The starting design is a 90-residue minibinder directed at the aminoacrylate peracid reductase RutC from Acidobacteriota.

Target sequence: MNRRLLLLGAAGALTAGAAETNKPVKVAGGWKIGNLYYTSGLTGVRPEARKDPLAFGGDIKEQTRRTLEAHKKNLESLGSSLENVIKVTVFLADVKTEKNAMNEVYAEFFPRNPPSRSAFGVEFPDTATRVEIELVAWVP

Starting binder sequence: SVKYTTLKIRLESPKMDMKLALPFARKIPKFFSEKGKLKKIDSMKSELEPGKVVFILKLKNASKQLVKDLVKVIRDLAKEKGVKAKIKVQ

Backbone model:
């Protein structure tokens, strides 16, 4: 039913429908406005480590994979895919020593025409998190 | 296969709290990360209580020398922080 505004968007109705459809909408993993989808930062910490800020949450490859699989699932639930991602921001607990290993997994998810990307080091408030990733993508 | 080494790291201080425990929780992954060996950590769990924190660190295919180097790093940090360290390796 929500997509009926787009179908009713012939010449006369587009002006009113466009105003109503331009409002941000909360969706899986973030918010969308029109065809733009902005995600929360997601992490890939092992489930058992999420309750313990002093735990180890998995190595960088494991966490990168889990994080990107979660983003992929969210995109698919919105009728989109990783091929529609236009911007990625990667936050790393130890960028000097872990960026290459993160990149190995990342390349499996973005094998062709990779999106614009920034990747850099940060201090997380816990020790379990090795990586956090947020996306901007096109959605229908 | 895989050989596991378990370290039980008990850190004691009357002032033990999250703020004092956190440097140790950061140092352990940092030690392995700096050597490109972060995947050697199978798991690390913690239990923080008044006066102590216990880390249970399970390592995968860790050499005896790597374990000795880690233990020294932990004991040096404990000395710096005024914390008593009791470490058992299995």
């Amino acid at each position: 039913m929500n997509r009926r505004l787009l179908l009713l968007g012939a010449a006369g109705a587009l002006t009113a429908g466009a105003a109503e459809t331009n409002k941000p909408v909360k969706v899986a993993g973030g918010w969308k406005i029109g065809n733009l989808y902005y995600t929360s930062g997601l992490t890939g910490v092992r489930p058992e480590a999420r309750k313990d800020p002093l735990a180890f949450g998995g190595d960088i490859k494991e966490q990168t994979r889990r994080t990107l699989e979660a983003h992929k699932k969210n995109l698919e639930s919105l009728g989109s895919s990783l091929e529609n991602v236009i911007k990625v921001t990667v936050f790393l607990a130890d960028v000097k020593t872990e960026k290459n290993a993160m990149n190995e997994v990342y390349a499996e998810f973005f094998p062709r025409n990779p999106p614009s990307r920034s990747a850099f080091g940060v201090e997380f408030p816990d020790t379990a998190t090795r990586v956090e990733i947020e996306l901007v993508a096109w959605v229908p | 296969s895989v050989k596991y080494t378990t370290l039980k790291i008990r850190l004691e201080s009357p002032k033990m709290d999250m703020k004092l425990a956190l440097p140790f929780a950061r140092k352990i992954p940092k030690f392995f990360s700096e050597k490109g060996k972060l995947k050697k950590i199978d798991s690390m769990k913690s239990e923080l209580e008044p006066g102590k924190v216990v880390f249970i660190l399970k390592l995968k295919n860790a050499s005896k020398q790597l374990v000795k180097d880690l233990v020294k790093v932990i004991r040096d940090l404990a000395k710096e922080k005024g914390v008593k360290a009791k470490i058992k390796v299995q």

All structures and outcomes described here are computed predictions, and none has been tested experimentally.

The binder sits on a surface made mostly of loops. On its first helix, Met18, Leu22 and Ala25 gather around target Leu54, Arg26 forms a salt bridge with target Glu123, and Ser33 hydrogen-bonds to target Asp94 and Thr97. In the following loop, Leu38 and Ile41 lie against target Phe56. Along the binder's second strand, Asp42, Met44 and Ser46 hydrogen-bond to target Arg46, Phe56 and Asp52, respectively.

Each round makes replacements in the template, the best binder so far, and is judged against it.

## Round 1: p.Met18Ile

Met18, on the binder's first helix, rests against target Pro53 and Leu54. Isoleucine leaves predicted binding essentially unchanged and is not kept. It touches only Leu54 of that pair, while binder Ala21 gains a contact with the same leucine, possibly offsetting the shorter reach.

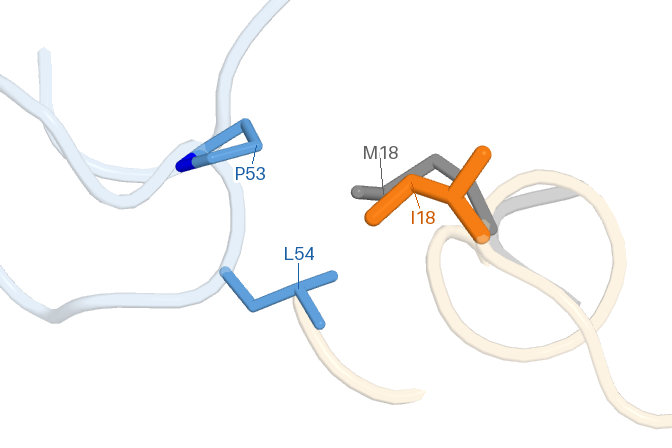
The p.Met18Ile replacement, with the old side chain in gray, the new one in orange, and target Pro53 and Leu54 in blue. Only one of the repeated predictions is pictured each time, with dashes for its possible hydrogen bonds; only those that persist from model to model count as bonds in the text.

## Round 2: p.Ile41Thr

Binder loop residue Ile41 packs against target Phe56. Threonine is predicted to destabilize the complex severely, and the template stands. The variant cannot be placed reliably, so its contacts are unknown. A smaller, polar side chain probably covers the aromatic ring poorly.

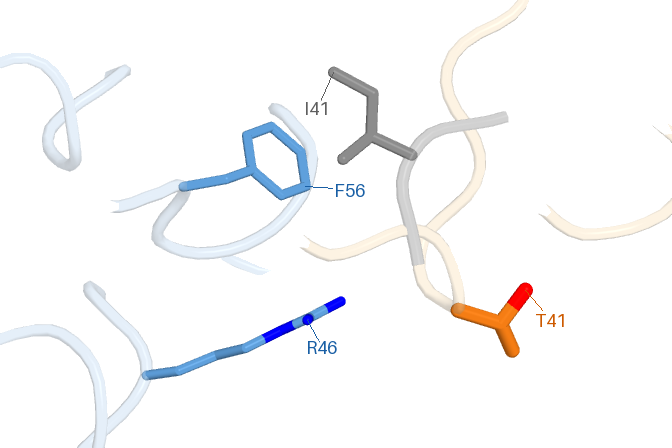
The p.Ile41Thr variant laid onto the template's pose, near target Arg46 and Phe56.

## Round 3: p.Ser46Asn

On the binder's second strand, Ser46 hydrogen-bonds to target Asp52 through both backbone and side chain, and touches target Leu54. The replacement is predicted to improve binding and enters the template.

Asn46 keeps these contacts except the backbone bond. Binder Ala21 and Leu48 now reach target Leu54, and binder Leu22 reaches target Pro53, while binder Ala25 and Arg26 lose target Thr127 and Glu123, respectively. Closer packing around the target's leucine may outweigh those losses.

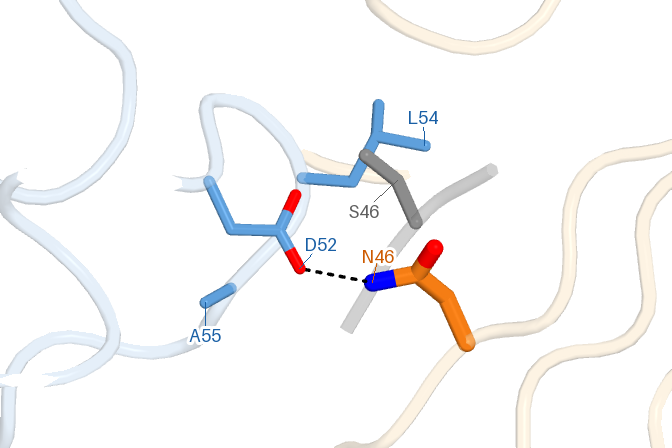
The p.Ser46Asn replacement beside target Asp52, Leu54 and Ala55.

## Round 4: p.Leu22Lys

Leu22 of the binder helix now touches target Pro53 and Leu54. With lysine, predicted stability is about the same, so leucine stays. Lys22 lies against target Thr127 instead, suggesting that this position can trade one contact for another.

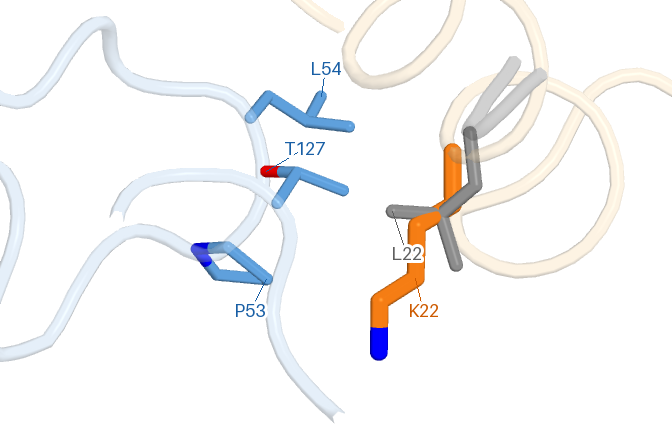
The p.Leu22Lys replacement with target Pro53, Leu54 and Thr127.

## Round 5: p.Pro29Leu

Pro29, within the binder helix, only grazes target Phe56. Leucine is predicted to stabilize the complex and is carried forward.

Leu29 packs against target Phe56 and Thr127. Binder Ala25 regains target Thr127, and binder Arg26 forms a salt bridge with target Glu123 and a hydrogen bond to the backbone of target Phe124. Leucine probably fills empty space, and it may also steady the helix by supplying the backbone amide hydrogen that proline lacks.

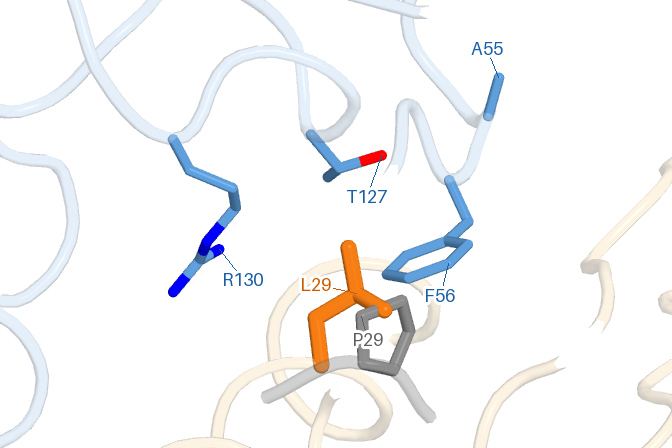
The p.Pro29Leu replacement among target Ala55, Phe56, Thr127 and Arg130.

## Round 6: p.Met18Ile and p.Asn46Ser

Binder Met18 touches target Pro53 and Leu54, while binder Asn46 bonds to target Asp52 and also touches that leucine. Together, the replacements are predicted to improve binding, and both join the template.

Ile18 contacts only target Leu54, and Ser46 restores its backbone bond to target Asp52. Binder Met44 gains backbone pairing and packing with target Phe56, while binder Leu38 leaves target Arg130. The strand may be better seated, but neither replacement can be credited alone. Comparison with rounds 1 and 3 suggests that their effects depend on the surrounding sequence.

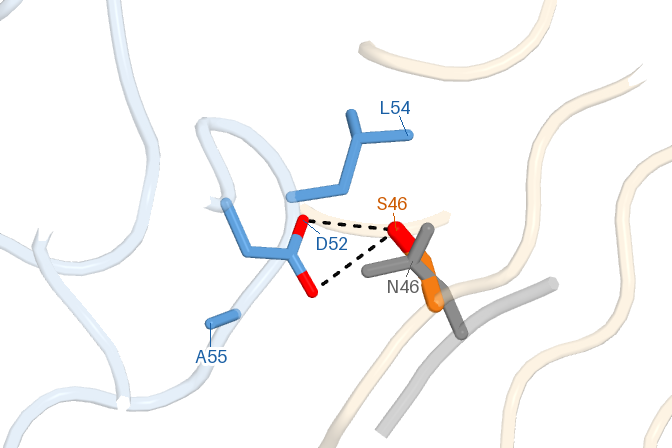
The p.Asn46Ser replacement beside target Asp52, Leu54 and Ala55.

## Round 7: p.Ile18Leu

Binder Ile18 contacts target Leu54. Its isomer makes no appreciable difference to predicted binding and is not adopted. Leu18 adds a contact with target Pro53, which, as in round 1, seems to matter little.

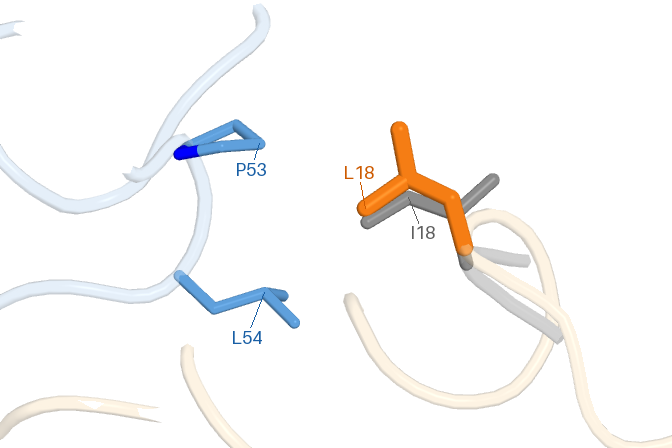
The p.Ile18Leu replacement next to target Pro53 and Leu54.

## Round 8: p.Ala25Asp and p.Leu38Met

Ala25 on the binder helix sits against target Leu54 and Thr127, and Leu38 in the binder loop against target Phe56 and Glu98. The pair is predicted to impair binding greatly and is discarded.

Asp25 keeps target Leu54 and hydrogen-bonds to target Thr127, while Met38 shifts to target Arg130. Binder Arg26 loses target Glu123 and Phe124. A carboxylate is probably costly beside a nonpolar side chain, although the two replacements' effects cannot be separated.

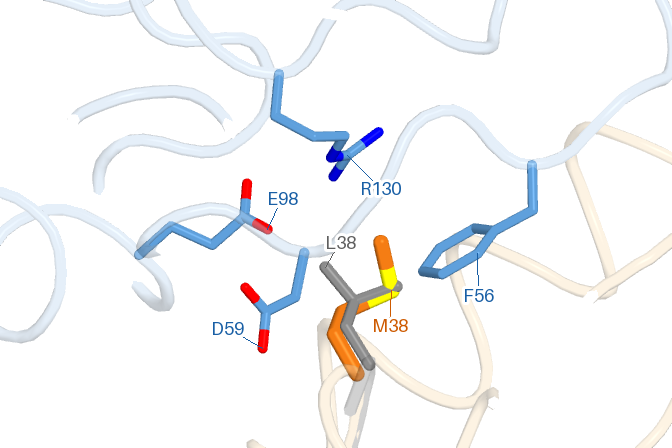
The p.Leu38Met replacement with target Phe56, Asp59, Glu98 and Arg130.

## Round 9: p.Ser46Arg

Binder Ser46 holds target Asp52 by backbone and side-chain hydrogen bonds and touches target Leu54. A large destabilization is predicted for arginine, so serine remains.

The arginine touches both residues and forms a salt bridge with the aspartate, but the backbone bond disappears. Binder Met44 also loses its pairing and packing with target Phe56. The long side chain may push the strand away, at a cost that the new charge pair cannot repay.

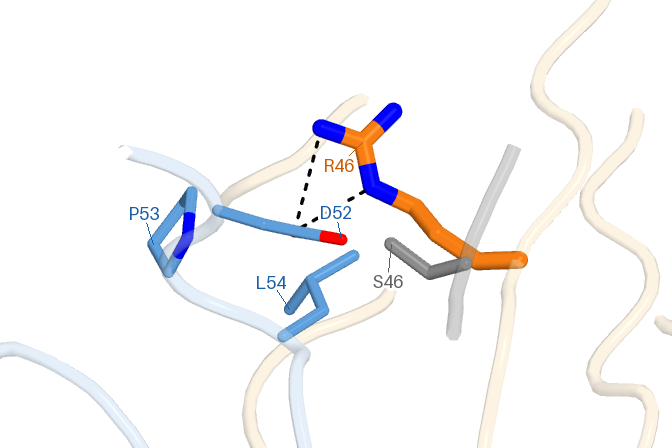
The p.Ser46Arg replacement beside target Asp52, Pro53 and Leu54.

## Round 10: p.Met44Trp

Met44, on the binder strand, pairs backbone to backbone with target Phe56 and packs against it. Tryptophan is predicted to impair binding severely and is dropped.

Trp44 packs against target Ala55 and Phe56 and bonds to the backbone of target Leu54, but the original pairing is gone. Binder Ala25, Arg26 and Ser33 lose target Leu54, Thr127 and Thr97, respectively, suggesting that the bulky ring displaces the helix too.

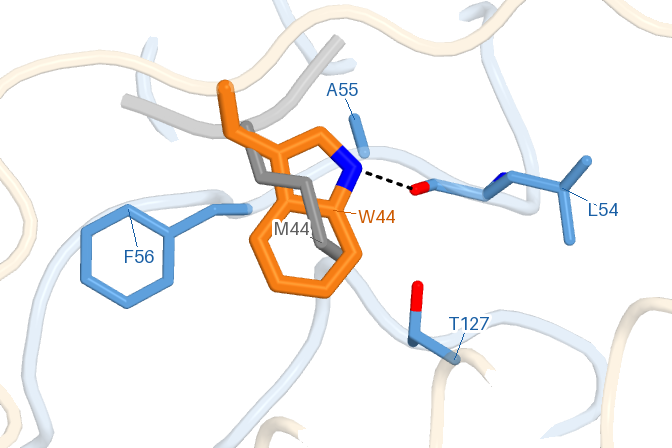
The p.Met44Trp replacement among target Leu54, Ala55, Phe56 and Thr127.

## Round 11: p.Ser33His

Ser33 on the binder helix hydrogen-bonds to target Asp94 and, through its backbone, to target Thr97. Histidine is predicted to destabilize the complex, leaving the template as it was.

His33 bonds to both partners and touches target Glu98. However, binder Lys30 loses its salt bridge to target Asp94, and binder Leu38 and Met44 lose packing with target Glu98 and Phe56, respectively. The rigid ring may fit only at its neighbours' expense.

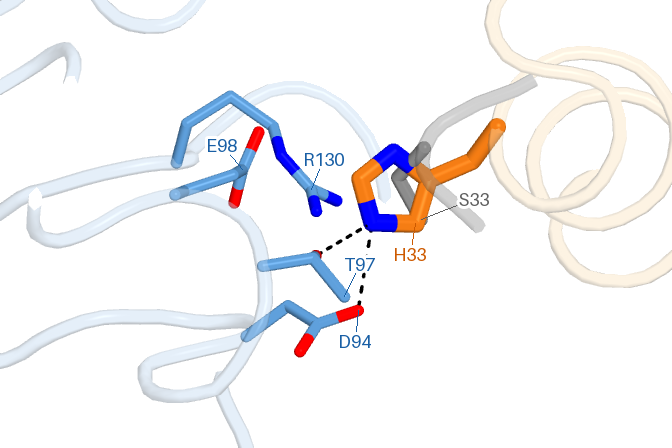
The p.Ser33His replacement with target Asp94, Thr97, Glu98 and Arg130.

## Round 12: p.Glu34Thr

Glu34 on the binder helix hardly reaches target Thr97. The replacement is predicted to be neutral and is not retained. Thr34 only brushes target Asp94 and Thr97, as befits a peripheral position.

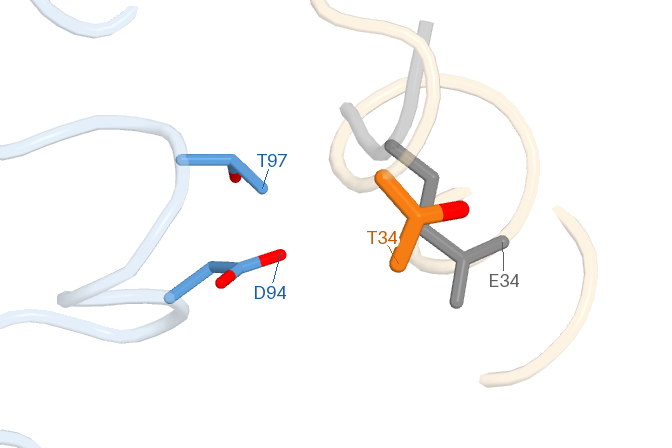
The p.Glu34Thr replacement near target Asp94 and Thr97.

## Round 13: p.Ser33His and p.Asp42Tyr

Binder Ser33 bonds to target Asp94 and Thr97, and the backbone of binder strand residue Asp42 bonds to target Arg46. Predicted binding is impaired, and neither replacement is kept.

His33 bonds only to target Thr97, and binder Lys30, Leu38 and Met44 suffer the same losses as in round 11. Tyr42 preserves the backbone bond. Histidine could therefore account for the result, though tyrosine is not tested alone.

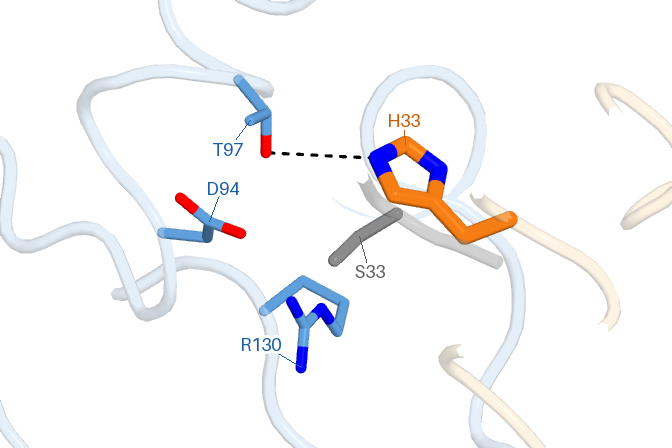
The p.Ser33His replacement near target Asp94, Thr97 and Arg130.

## Round 14: p.Ser33Leu

Binder Ser33, still hydrogen-bonded to target Asp94 and Thr97, is replaced by a nonpolar residue. This is predicted to stabilize the complex, and the variant becomes the template.

Leu33 packs against target Asp94, Thr97 and Glu98, while binder Leu38 moves from that glutamate to target Asp59. Polar residues have carbon surfaces too, and covering them may be worth more than serine's hydrogen bonds.

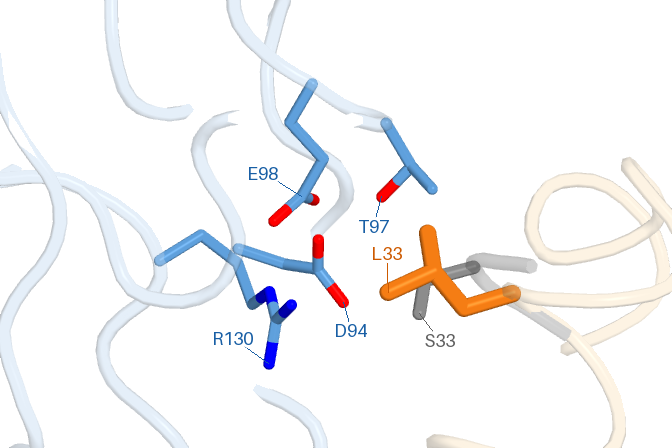
The p.Ser33Leu replacement among target Asp94, Thr97, Glu98 and Arg130.

## Round 15: p.Ile41Met and p.Ser46Arg

Binder Ile41 rests on target Phe56, while binder Ser46 bonds to target Asp52 and touches target Leu54. The combination is predicted to destabilize the complex strongly and is set aside.

Met41 still contacts target Phe56. The arginine again trades the hydrogen bonds for a salt bridge with target Asp52, and binder Met44 again loses its backbone pairing. Round 9 suggests that arginine suffices to explain this, leaving methionine's effect unknown.

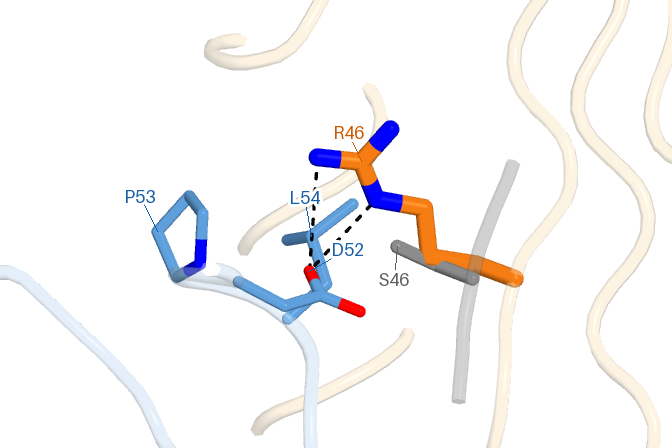
The p.Ser46Arg replacement with target Asp52, Pro53 and Leu54.

## Round 16: p.Ala25Val

Binder Ala25 nestles against target Leu54 and Thr127. Valine is predicted to impair binding sharply, so alanine stays.

Val25 keeps only the leucine contact, and binder Arg26 loses target Glu123 and Phe124, as in round 8. The space probably accommodates little more than a methyl group, whether the larger residue is charged or nonpolar.

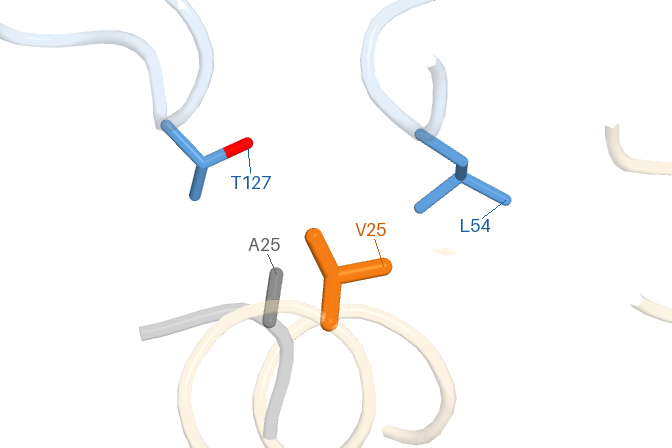
The p.Ala25Val replacement beside target Leu54 and Thr127.

## Round 17: p.Arg26His

Arg26 on the binder helix pairs with target Glu123, bonds to the backbone of target Phe124 and lies against target Thr127. The complex is predicted to be less stable with histidine, which is rejected. His26 retains only a glancing contact with that threonine, probably because it lacks arginine's reach and dependable positive charge.

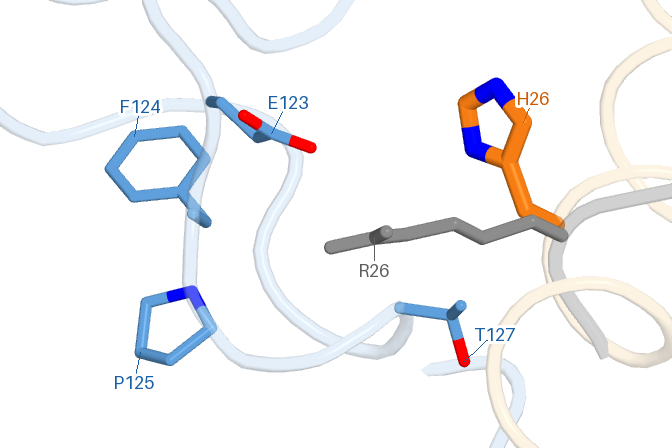
The p.Arg26His replacement with target Glu123, Phe124, Pro125 and Thr127.

## Round 18: p.Leu33Thr

Binder Leu33 covers target Asp94, Thr97 and Glu98. Predicted binding holds roughly steady with threonine, and the template keeps leucine. Thr33 hydrogen-bonds to target Asp94, while binder Leu29 loses target Phe56. A compact polar residue can apparently substitute for leucine's packing, so this position need not be hydrophobic.

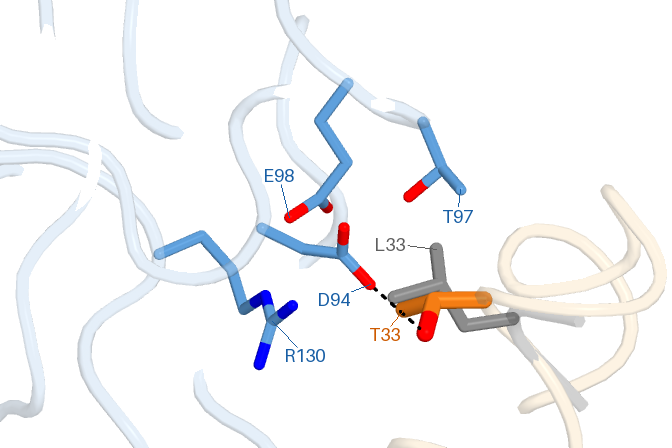
The p.Leu33Thr replacement near target Asp94, Thr97, Glu98 and Arg130.

## Round 19: p.Leu38Pro

Leu38 in the binder loop touches target Phe56 and Asp59. Proline is predicted to improve binding and is adopted. Pro38 makes no consistent contact with the target, so its contacts do not explain the gain. It may restrict the loop to a favorable shape.

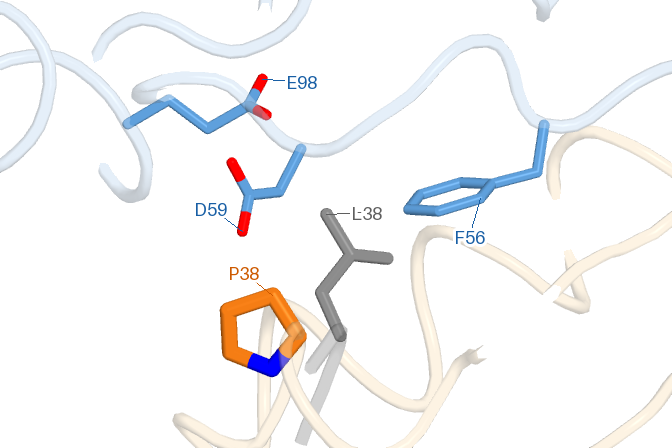
The p.Leu38Pro replacement with target Phe56, Asp59 and Glu98.

## The resulting design

The best design overall is that of round 19: SVKYTTLKIRLESPKMDIKLALPFARKILKFFLEKGKPKKIDSMKSELEPGKVVFILKLKNASKQLVKDLVKVIRDLAKEKGVKAKIKVQ

It carries p.Met18Ile, p.Pro29Leu, p.Ser33Leu and p.Leu38Pro. Its interface is modelled with confidence, and it is predicted to bind far better than the starting design.

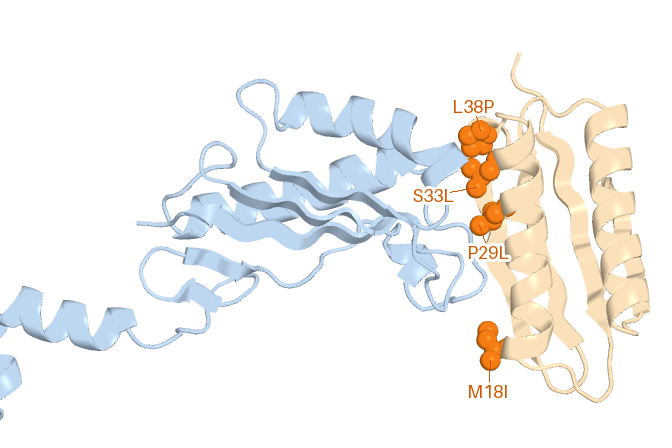
The whole final complex, with the target in pale blue, the binder in pale orange, and side chains that differ from the start as orange spheres.

The predictions favor a binder that surrounds target Leu54 and Phe56 with well-fitted nonpolar side chains. Binder Ile18, Ala21, Leu22, Ala25 and Phe55 meet the leucine, and binder Leu29 and Ile41 meet the phenylalanine. Around this core, binder Arg26, Lys30 and Lys39 form salt bridges with target Glu123, Asp94 and Asp59, respectively. The binder strand attaches through backbone hydrogen bonds at positions 42, 44 and 46, with methionine favored at 44 and a small polar residue at 46. Leucine or threonine suits binder position 33, proline suits 38, and positions 18, 22 and 34 tolerate the alternatives tried.

In the binder, the predictions argue against enlarging Ala25, placing threonine at 41 or histidine at 26 or 33, and crowding the strand with tryptophan at 44 or arginine at 46. A new salt bridge or hydrogen bond is best judged together with the contacts it disturbs elsewhere.